Designing a minibinder for a pyocin knob domain-containing protein

The target was a pyocin knob domain-containing protein from Phocaeicola coprophilus.

Target sequence: MGGLIGRVSSSNNGWVDKDLDFFHRYVITSDTDFNVITKPGMYNLYATKSTNNSPGYDYGLLVVFSSGGQILQIAADVLSQRYCLRTRRDNEVWTSWKGIALT

Starting binder sequence: SIMDKLKKQYKKVQFKLMTKLYDMIDSENYTAEGMAEVFGYIDKMNEIRKKMKKEAEEMDGEEKEKNEKLVKSLKLAISAFYVLADMLALQIN

Predicted complex (target, then binder):
Amino acid sequence: MGGLIGRVSSSNNGWVDKDLDFFHRYVITSDTDFNVITKPGMYNLYATKSTNNSPGYDYGLLVVFSSGGQILQIAADVLSQRYCLRTRRDNEVWTSWKGIALT
Amino acid sequence: SIMDKLKKQYKKVQFKLMTKLYDMIDSENYTAEGMAEVFGYIDKMNEIRKKMKKEAEEMDGEEKEKNEKLVKSLKLAISAFYVLADMLALQIN
């Protein structure tokens, strides 16, 4: 986690090309509701263990991809070095958070 | 334009990748064949990104700057997809 930058607004450059979602290089994730974090990019997780629809990770990174209404969220917990992911189709129904076994 | 066509191609391949990832993640069904398909889509996205980079080099002014930023953003996204694919490949039964 390269969290040298504090909380900032979204840097999604949709103004460049609305038909091809930008992948933001560096974003700070708000601690509201994971279901609404849909803009592509990388988000810092600050105290998000109890945030709505959280994977239960307090500190770490969330990487988001978006394509045609499909969303992929990949969360990393800095403290435990655990990873999980979930996806949503354009019908707005999310899979559960699925853990990734690295060993 | 050539760039517009490349952007549409990239979107189509990324959509296929995301659809495949959804199916694999939802079912927790990770196979060597499925992962080969995933890596193939990411490779194709990278091929398209390289073509977009060449097209941006032929542009001028604000258009060039915007497309160069886009190409850099896509390079980051593709790198993240490769890392994800490597992690999912560890899940193969």
């Amino acid at each position: 986690m390269g969290g040298l930058i504090g909380r900032v607004s979204s840097s999604n450059n949709g103004w460049v090309d609305k038909d091809l979602d930008f992948f933001h290089r560096y974003v700070i994730t708000s601690d509201t509701d994971f279901n609404v974090i849909t803009k592509p990019g990388m988000y810092n997780l600050y105290a998000t263990k109890s945030t709505n629809n959280s994977p239960g990770y307090d500190y770490g990174l969330l990487v988001v991809f978006s394509s045609g209404g499909q969303i992929l969220q990949i969360a990393a917990d800095v403290l435990s070095q655990r990873y999980c992911l979930r996806t949503r189709r354009d019908n707005e129904v999310w899979t559960s958070w699925k853990g990734i076994a690295l060993t | 334009s050539i760039m517009d066509k490349l952007k549409k191609q990239y979107k189509k391949v990324q959509f296929k990748l995301m659809t495949k990832l959804y199916d694999m993640i939802d079912s927790e069904n990770y196979t060597a064949e499925g992962m080969a398909e995933v890596f193939g889509y990411i490779d194709k996205m990278n091929e398209i990104r390289k073509k977009m980079k060449k097209e941006a080099e032929e542009m001028d002014g604000e258009e060039k700057e915007k497309n160069e930023k886009l190409v850099k953003s896509l390079k980051l996204a593709i790198s993240a997809f490769y890392v994800l694919a490597d992690m999912l490949a560890l899940q193969i039964n």

All structures and outcomes here came from computed predictions, and no affinity was measured.

1. We begin in the binder's first helix, with isoleucine 25 to lysine. The isoleucine rested against the target's Leu85, Thr87 and Lys98. This variant came out far behind the starting design in the prediction, and the edit was dropped. It could not be placed reliably on the target, probably because a positive charge sat poorly beside a leucine and another lysine.

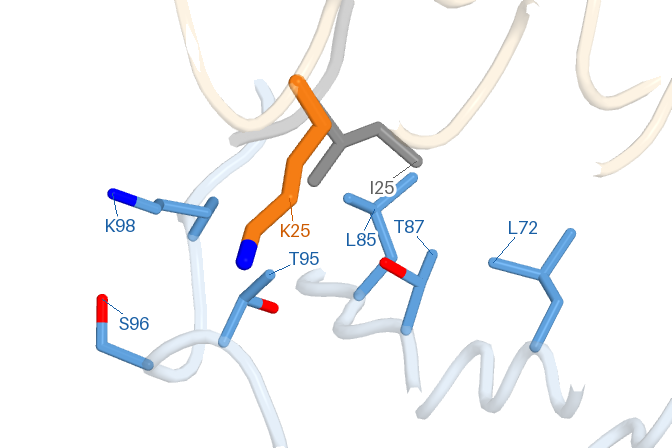
Isoleucine 25 to lysine, overlaid on the earlier design's pose near target Leu85, Thr87 and Lys98, with the old side chain gray, the new one orange and target residues blue. The close-ups each come from a single predicted structure, whose polar contacts are dashed; some don't hold up in repeat predictions, and the text doesn't count them.

2. In the same helix, take methionine 18 to valine. Met18 lay across the target's Phe65, Ser66, Ser67, Gln70, Ile71 and Leu72. The edit was predicted to impair binding severely, and no dependable pose emerged. A short, branched valine presumably could not cover the surface that the long, flexible methionine had reached.

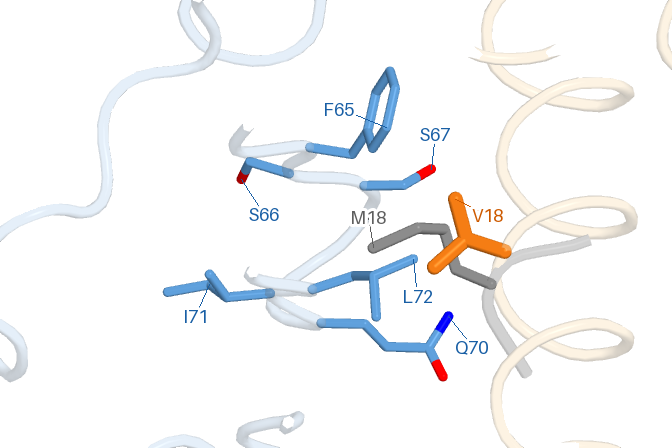
Methionine 18 to valine, with target Phe65, Ser67, Gln70 and Leu72.

3. The third helix received two edits together, leucine 74 to phenylalanine and leucine 90 to phenylalanine. These leucines touched the target's Leu20 and Leu102, respectively. The pair came out behind in the prediction. Phe90 still met Leu102, but Phe74 made no consistent contact, and the binder's Tyr10, Lys11 and Leu70 all lost Leu20. That suggested crowding around Leu20, although neither edit was tested alone.

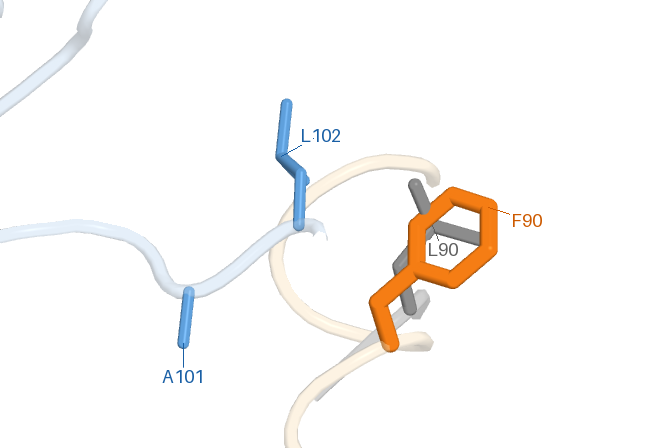
Leucine 90 to phenylalanine, with target Ala101 and Leu102.

4. Now consider phenylalanine 81 to valine, also in the third helix, where the ring leaned on the target's Phe65. Predicted binding suffered badly, and the binder's position on the target became uncertain. Valine was probably too short to fill this hydrophobic space, and its branching close to the backbone is also less comfortable in a helix.

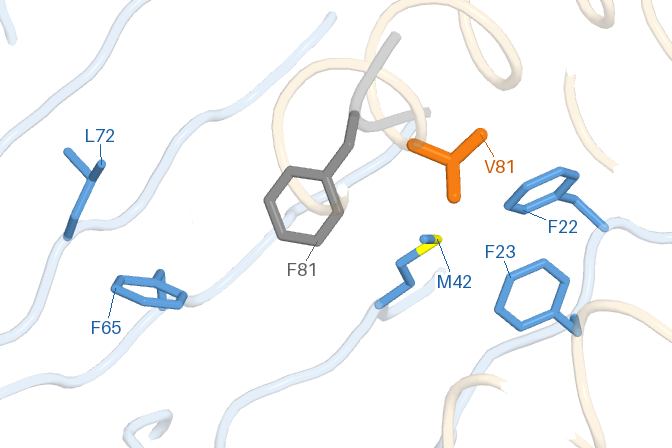
Phenylalanine 81 to valine, with target Phe22, Phe65 and Leu72.

5. This variant combined isoleucine 25 to valine with phenylalanine 81 to histidine. Ile25 had met the target's Leu85, Thr87 and Lys98, and Phe81 its Phe65. The prediction put it behind the starting design, without a trustworthy pose. Both edits reduced hydrophobic surface, which may have mattered, but their effects could not be separated.

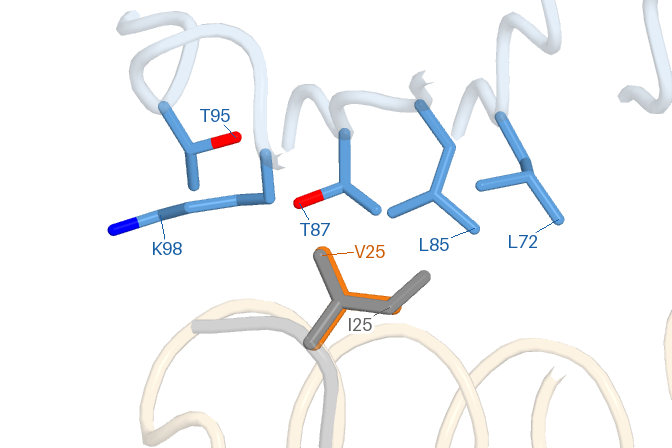
Isoleucine 25 to valine, with target Leu85, Thr87 and Lys98.

6. Next came leucine 70 to valine, at a third-helix position touching the target's Leu20. The variant finished about level in the prediction and was not kept. Valine still reached Leu20, so a smaller hydrophobic side chain seemed sufficient here.

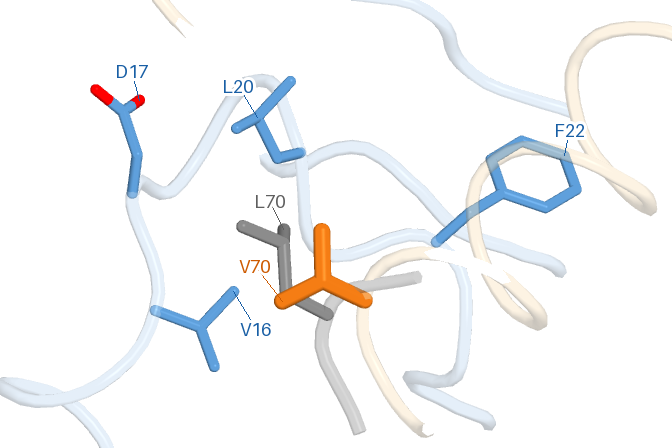
Leucine 70 to valine, with target Asp17, Leu20 and Phe22.

7. The binder's first helix also touched target Leu20, and there the edit was tyrosine 10 to tryptophan. Predicted binding was essentially unchanged, so tyrosine stayed. Tryptophan maintained the contact, while the binder's Ile25 lost target Thr87 and its Leu76 lost Phe23. The larger ring apparently offered nothing extra.

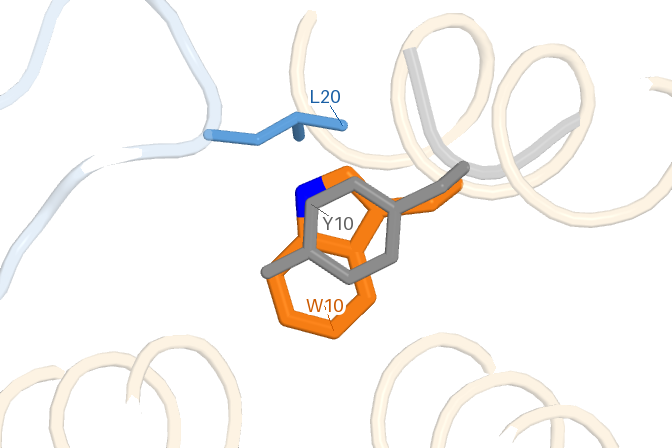
Tyrosine 10 to tryptophan, with target Leu20.

8. What about alanine 77 to proline, within the third helix? The alanine only grazed the target's Phe65. The prediction showed no real difference, and the edit was left out. Proline settled against target Phe22, while the binder's Leu76 lost Phe23. Proline usually strains a helix, and the contacts did not clearly explain why it was tolerated.

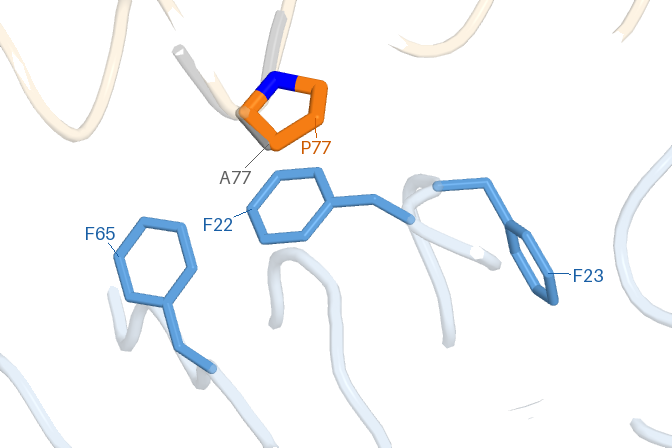
Alanine 77 to proline, with target Phe22, Phe23 and Phe65.

9. Further along that helix was leucine 84 to phenylalanine. The leucine sat against the target's Ile74. This edit was predicted to impair binding. The ring kept Ile74 and reached Leu85 too, but the binder's Ile25 lost Thr87 and its Leu76 lost Phe23. Extra bulk may have disturbed the fit, though the same losses had been harmless in variant 7.

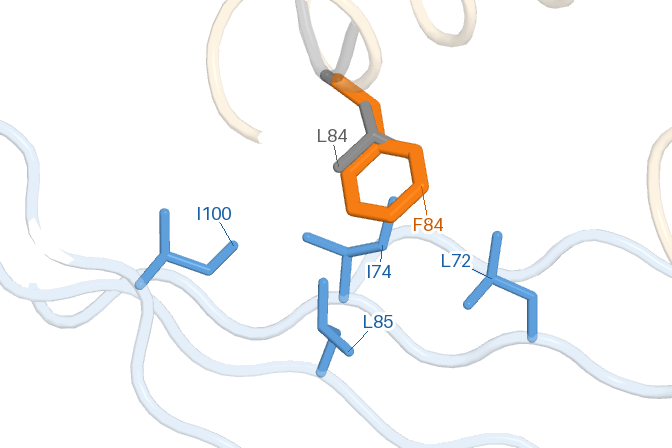
Leucine 84 to phenylalanine, with target Ile74, Leu85 and Ile100.

10. Then came isoleucine 25 to glutamine, at the position facing target Leu85, Thr87 and Lys98. The variant fell behind in the prediction. Glutamine kept Leu85 and Lys98 but missed Thr87, and the binder's Tyr22, Asp26 and Glu28 lost packing against Arg88, Thr95 and Lys98, respectively. A polar, differently shaped side chain seemed to seat this end of the helix less well.

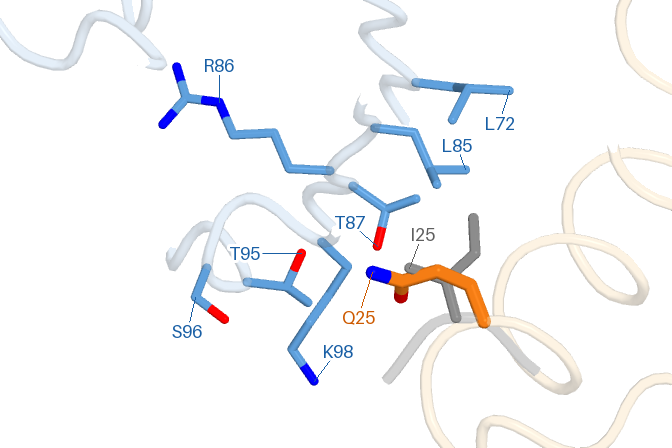
Isoleucine 25 to glutamine, with target Leu85, Thr87 and Lys98.

11. In the third helix, leucine 88 to phenylalanine changed a residue that just brushed the target's Leu85. Binding was predicted to weaken. The ring did pack against Leu85, and the binder's Ile25 gained a backbone hydrogen bond to Lys98. However, Ile25 lost Thr87, Met18 lost Leu72 and Tyr22 lost Arg88, suggesting that the added bulk shifted the first helix.

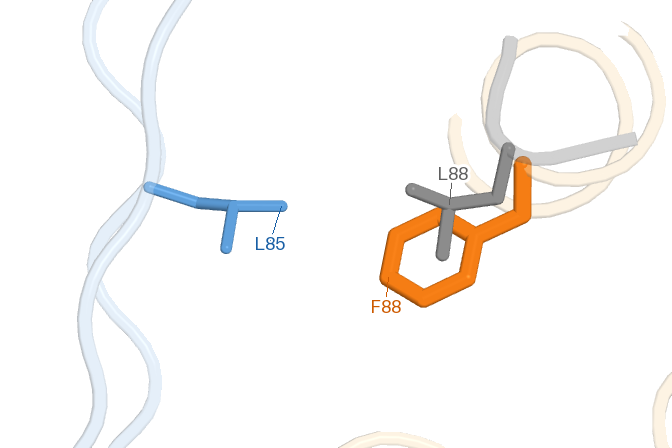
Leucine 88 to phenylalanine, with target Leu85.

12. Now take tyrosine 22 to histidine, in the first helix. The tyrosine lay against the target's Thr87, Arg88, Arg89 and Thr95. This variant came out ahead in the prediction and became the best design so far. Histidine both packed against and hydrogen-bonded to Thr87 and Arg89, although the binder's Met18 lost Leu72. The compact ring probably placed its nitrogens where this polar patch could use them.

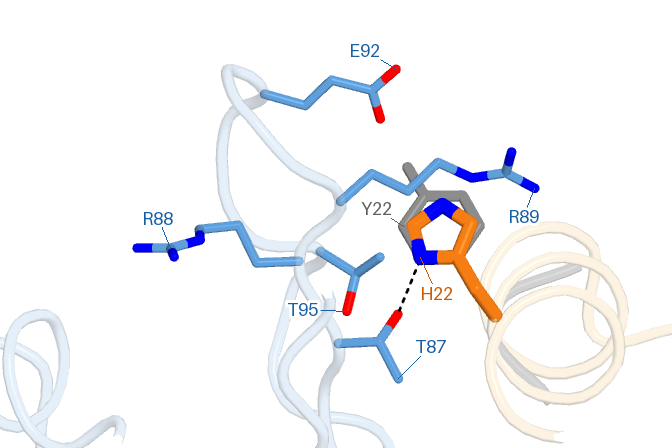
Tyrosine 22 to histidine, with target Thr87, Arg89 and Thr95.

13. On that background came glutamine 14 to tyrosine. The glutamine touched the target's Ser67 and hydrogen-bonded to the backbone of Ser66. The edit was predicted to improve binding and was carried forward. Tyrosine preserved those interactions and added packing against Asp19, Leu20 and Ser66. The binder's Met18 also regained Leu72, and its Lys72 reached Phe23. The likely advantage was a ring that bridged the target's loop and strand while still supplying a hydrogen bond.

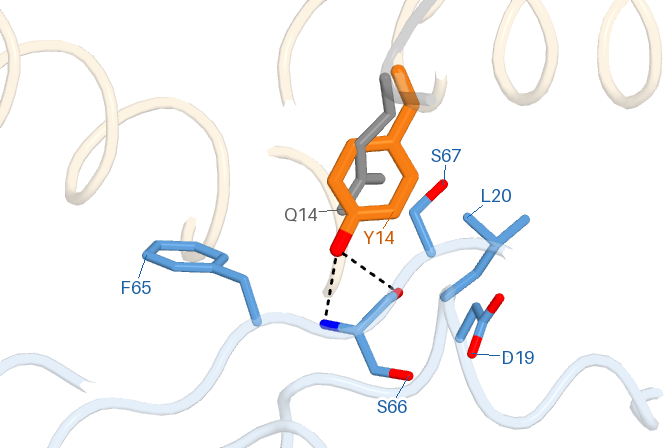
Glutamine 14 to tyrosine, with target Asp19, Leu20, Ser66 and Ser67.

14. Next door, the edit was phenylalanine 15 to tyrosine. Phe15 lay on the target's Ser67, Gly68 and Gln70, with a backbone hydrogen bond to Gln70. The variant roughly tied with the best design so far in the prediction and was not adopted. Packing was preserved and a backbone hydrogen bond to Ser67 appeared, but the added hydroxyl seemed to contribute little.

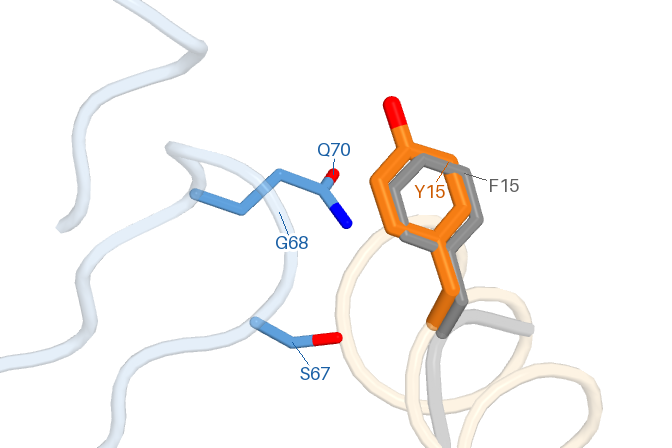
Phenylalanine 15 to tyrosine, with target Ser67, Gly68 and Gln70.

15. Consider isoleucine 25 to leucine. In the best design so far, Ile25 touched the target's Leu85 and Thr87. The prediction placed this variant far behind. Leucine kept Leu85 but traded Thr87 for Lys98, while the binder's Met18 lost Ser66 and its Asp26 lost Thr95. Since the two residues are isomers, this position seemed to need isoleucine's particular shape as well as its hydrophobicity.

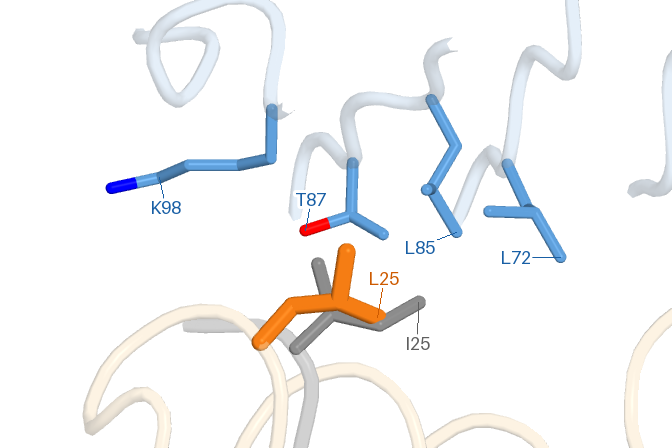
Isoleucine 25 to leucine, with target Leu85, Thr87 and Lys98.

16. Here glutamate 28 to aspartate was paired with phenylalanine 81 to leucine. Glu28, in the loop after the binder's first helix, packed against target Lys98 and formed a salt bridge with it, while Phe81 met Phe65. Together the edits came out ahead in the prediction, and both were kept. Those contacts survived, and the binder's Ile25 and Asp26 gained backbone hydrogen bonds to Lys98, although its Lys72 and Leu76 lost Phe23. The shorter acid may have drawn the loop closer, and leucine may have filled space that valine could not, but neither edit could be credited alone.

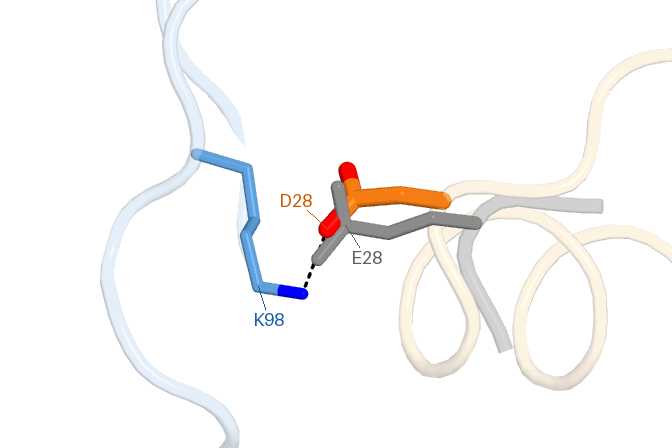
Glutamate 28 to aspartate, with target Lys98.

17. Back in the first helix, the edit was lysine 11 to valine. The lysine formed a salt bridge with the target's Asp17 and lay along Leu20. Binding was predicted to be greatly impaired. Valine touched Trp15 and Val16 instead, and the binder's Ala80 lost Phe65. Those new hydrophobic contacts apparently could not replace lysine's charge and reach.

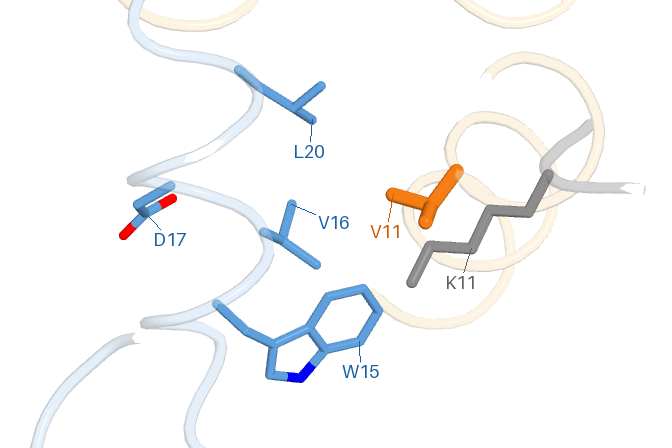
Lysine 11 to valine, with target Trp15, Val16, Asp17 and Leu20.

18. In the third helix, lysine 69 to glutamate altered a residue resting on the target's Trp15. This variant trailed the best design so far in the prediction and was discarded. Glutamate found no lasting contact with the target. A long, positively charged side chain probably suited the electron-rich tryptophan ring better than an acid did.

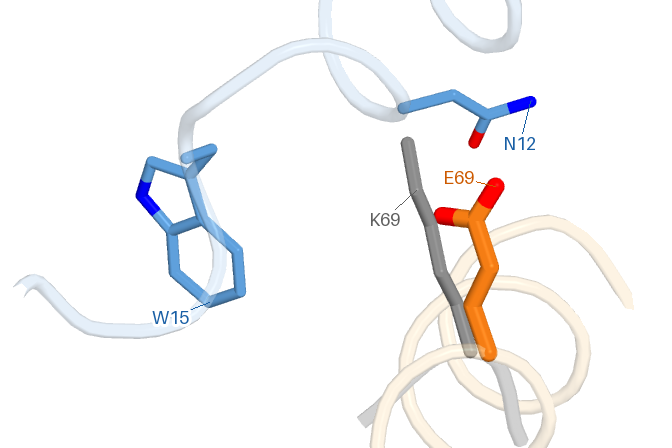
Lysine 69 to glutamate, with target Asn12 and Trp15.

The best design overall was variant 16, which came out far ahead of the start in the prediction and had a confidently modelled interface. It carried glutamine 14 to tyrosine, tyrosine 22 to histidine, glutamate 28 to aspartate and phenylalanine 81 to leucine.

Final binder sequence: SIMDKLKKQYKKVYFKLMTKLHDMIDSDNYTAEGMAEVFGYIDKMNEIRKKMKKEAEEMDGEEKEKNEKLVKSLKLAISALYVLADMLALQIN

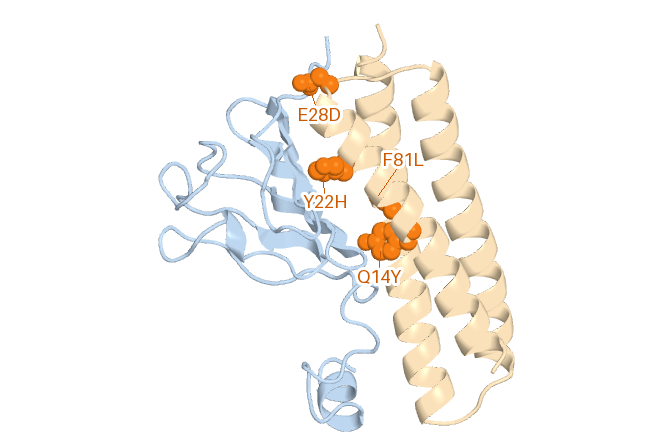
The whole final complex, with the target pale blue, the binder pale orange and the side chains that differ from the start as orange spheres.

So what did this target want from a binder? The predictions favored a closely fitted hydrophobic center on its strands: a long methionine at binder position 18 across Phe65 and Leu72, isoleucine at 25 against Leu85 and Thr87, and leucine at 84 against Ile74. At 81, facing Phe65, phenylalanine or leucine served, the latter tested only alongside Asp28.

Around that center, the predictions favored rings able to hydrogen-bond, with the binder's Tyr14 spanning target Leu20 and Ser66, and its His22 meeting Thr87 and Arg89. At the edges they favored lysine at 11 for target Asp17, lysine at 69 for Trp15, and a design with aspartate at 28 for Lys98. Binder positions 10, 15, 70 and 77 tolerated the edits tried, without predicted gain.

The edits to avoid, by these predictions, were valine at 11, 18 or 81, an acid at 69, and phenylalanine at 84, at 88, or at 74 and 90 together. Every variant that replaced Ile25 also fell behind, even the one with leucine. Across the hydrophobic center, the predictions favored exact shape over added bulk.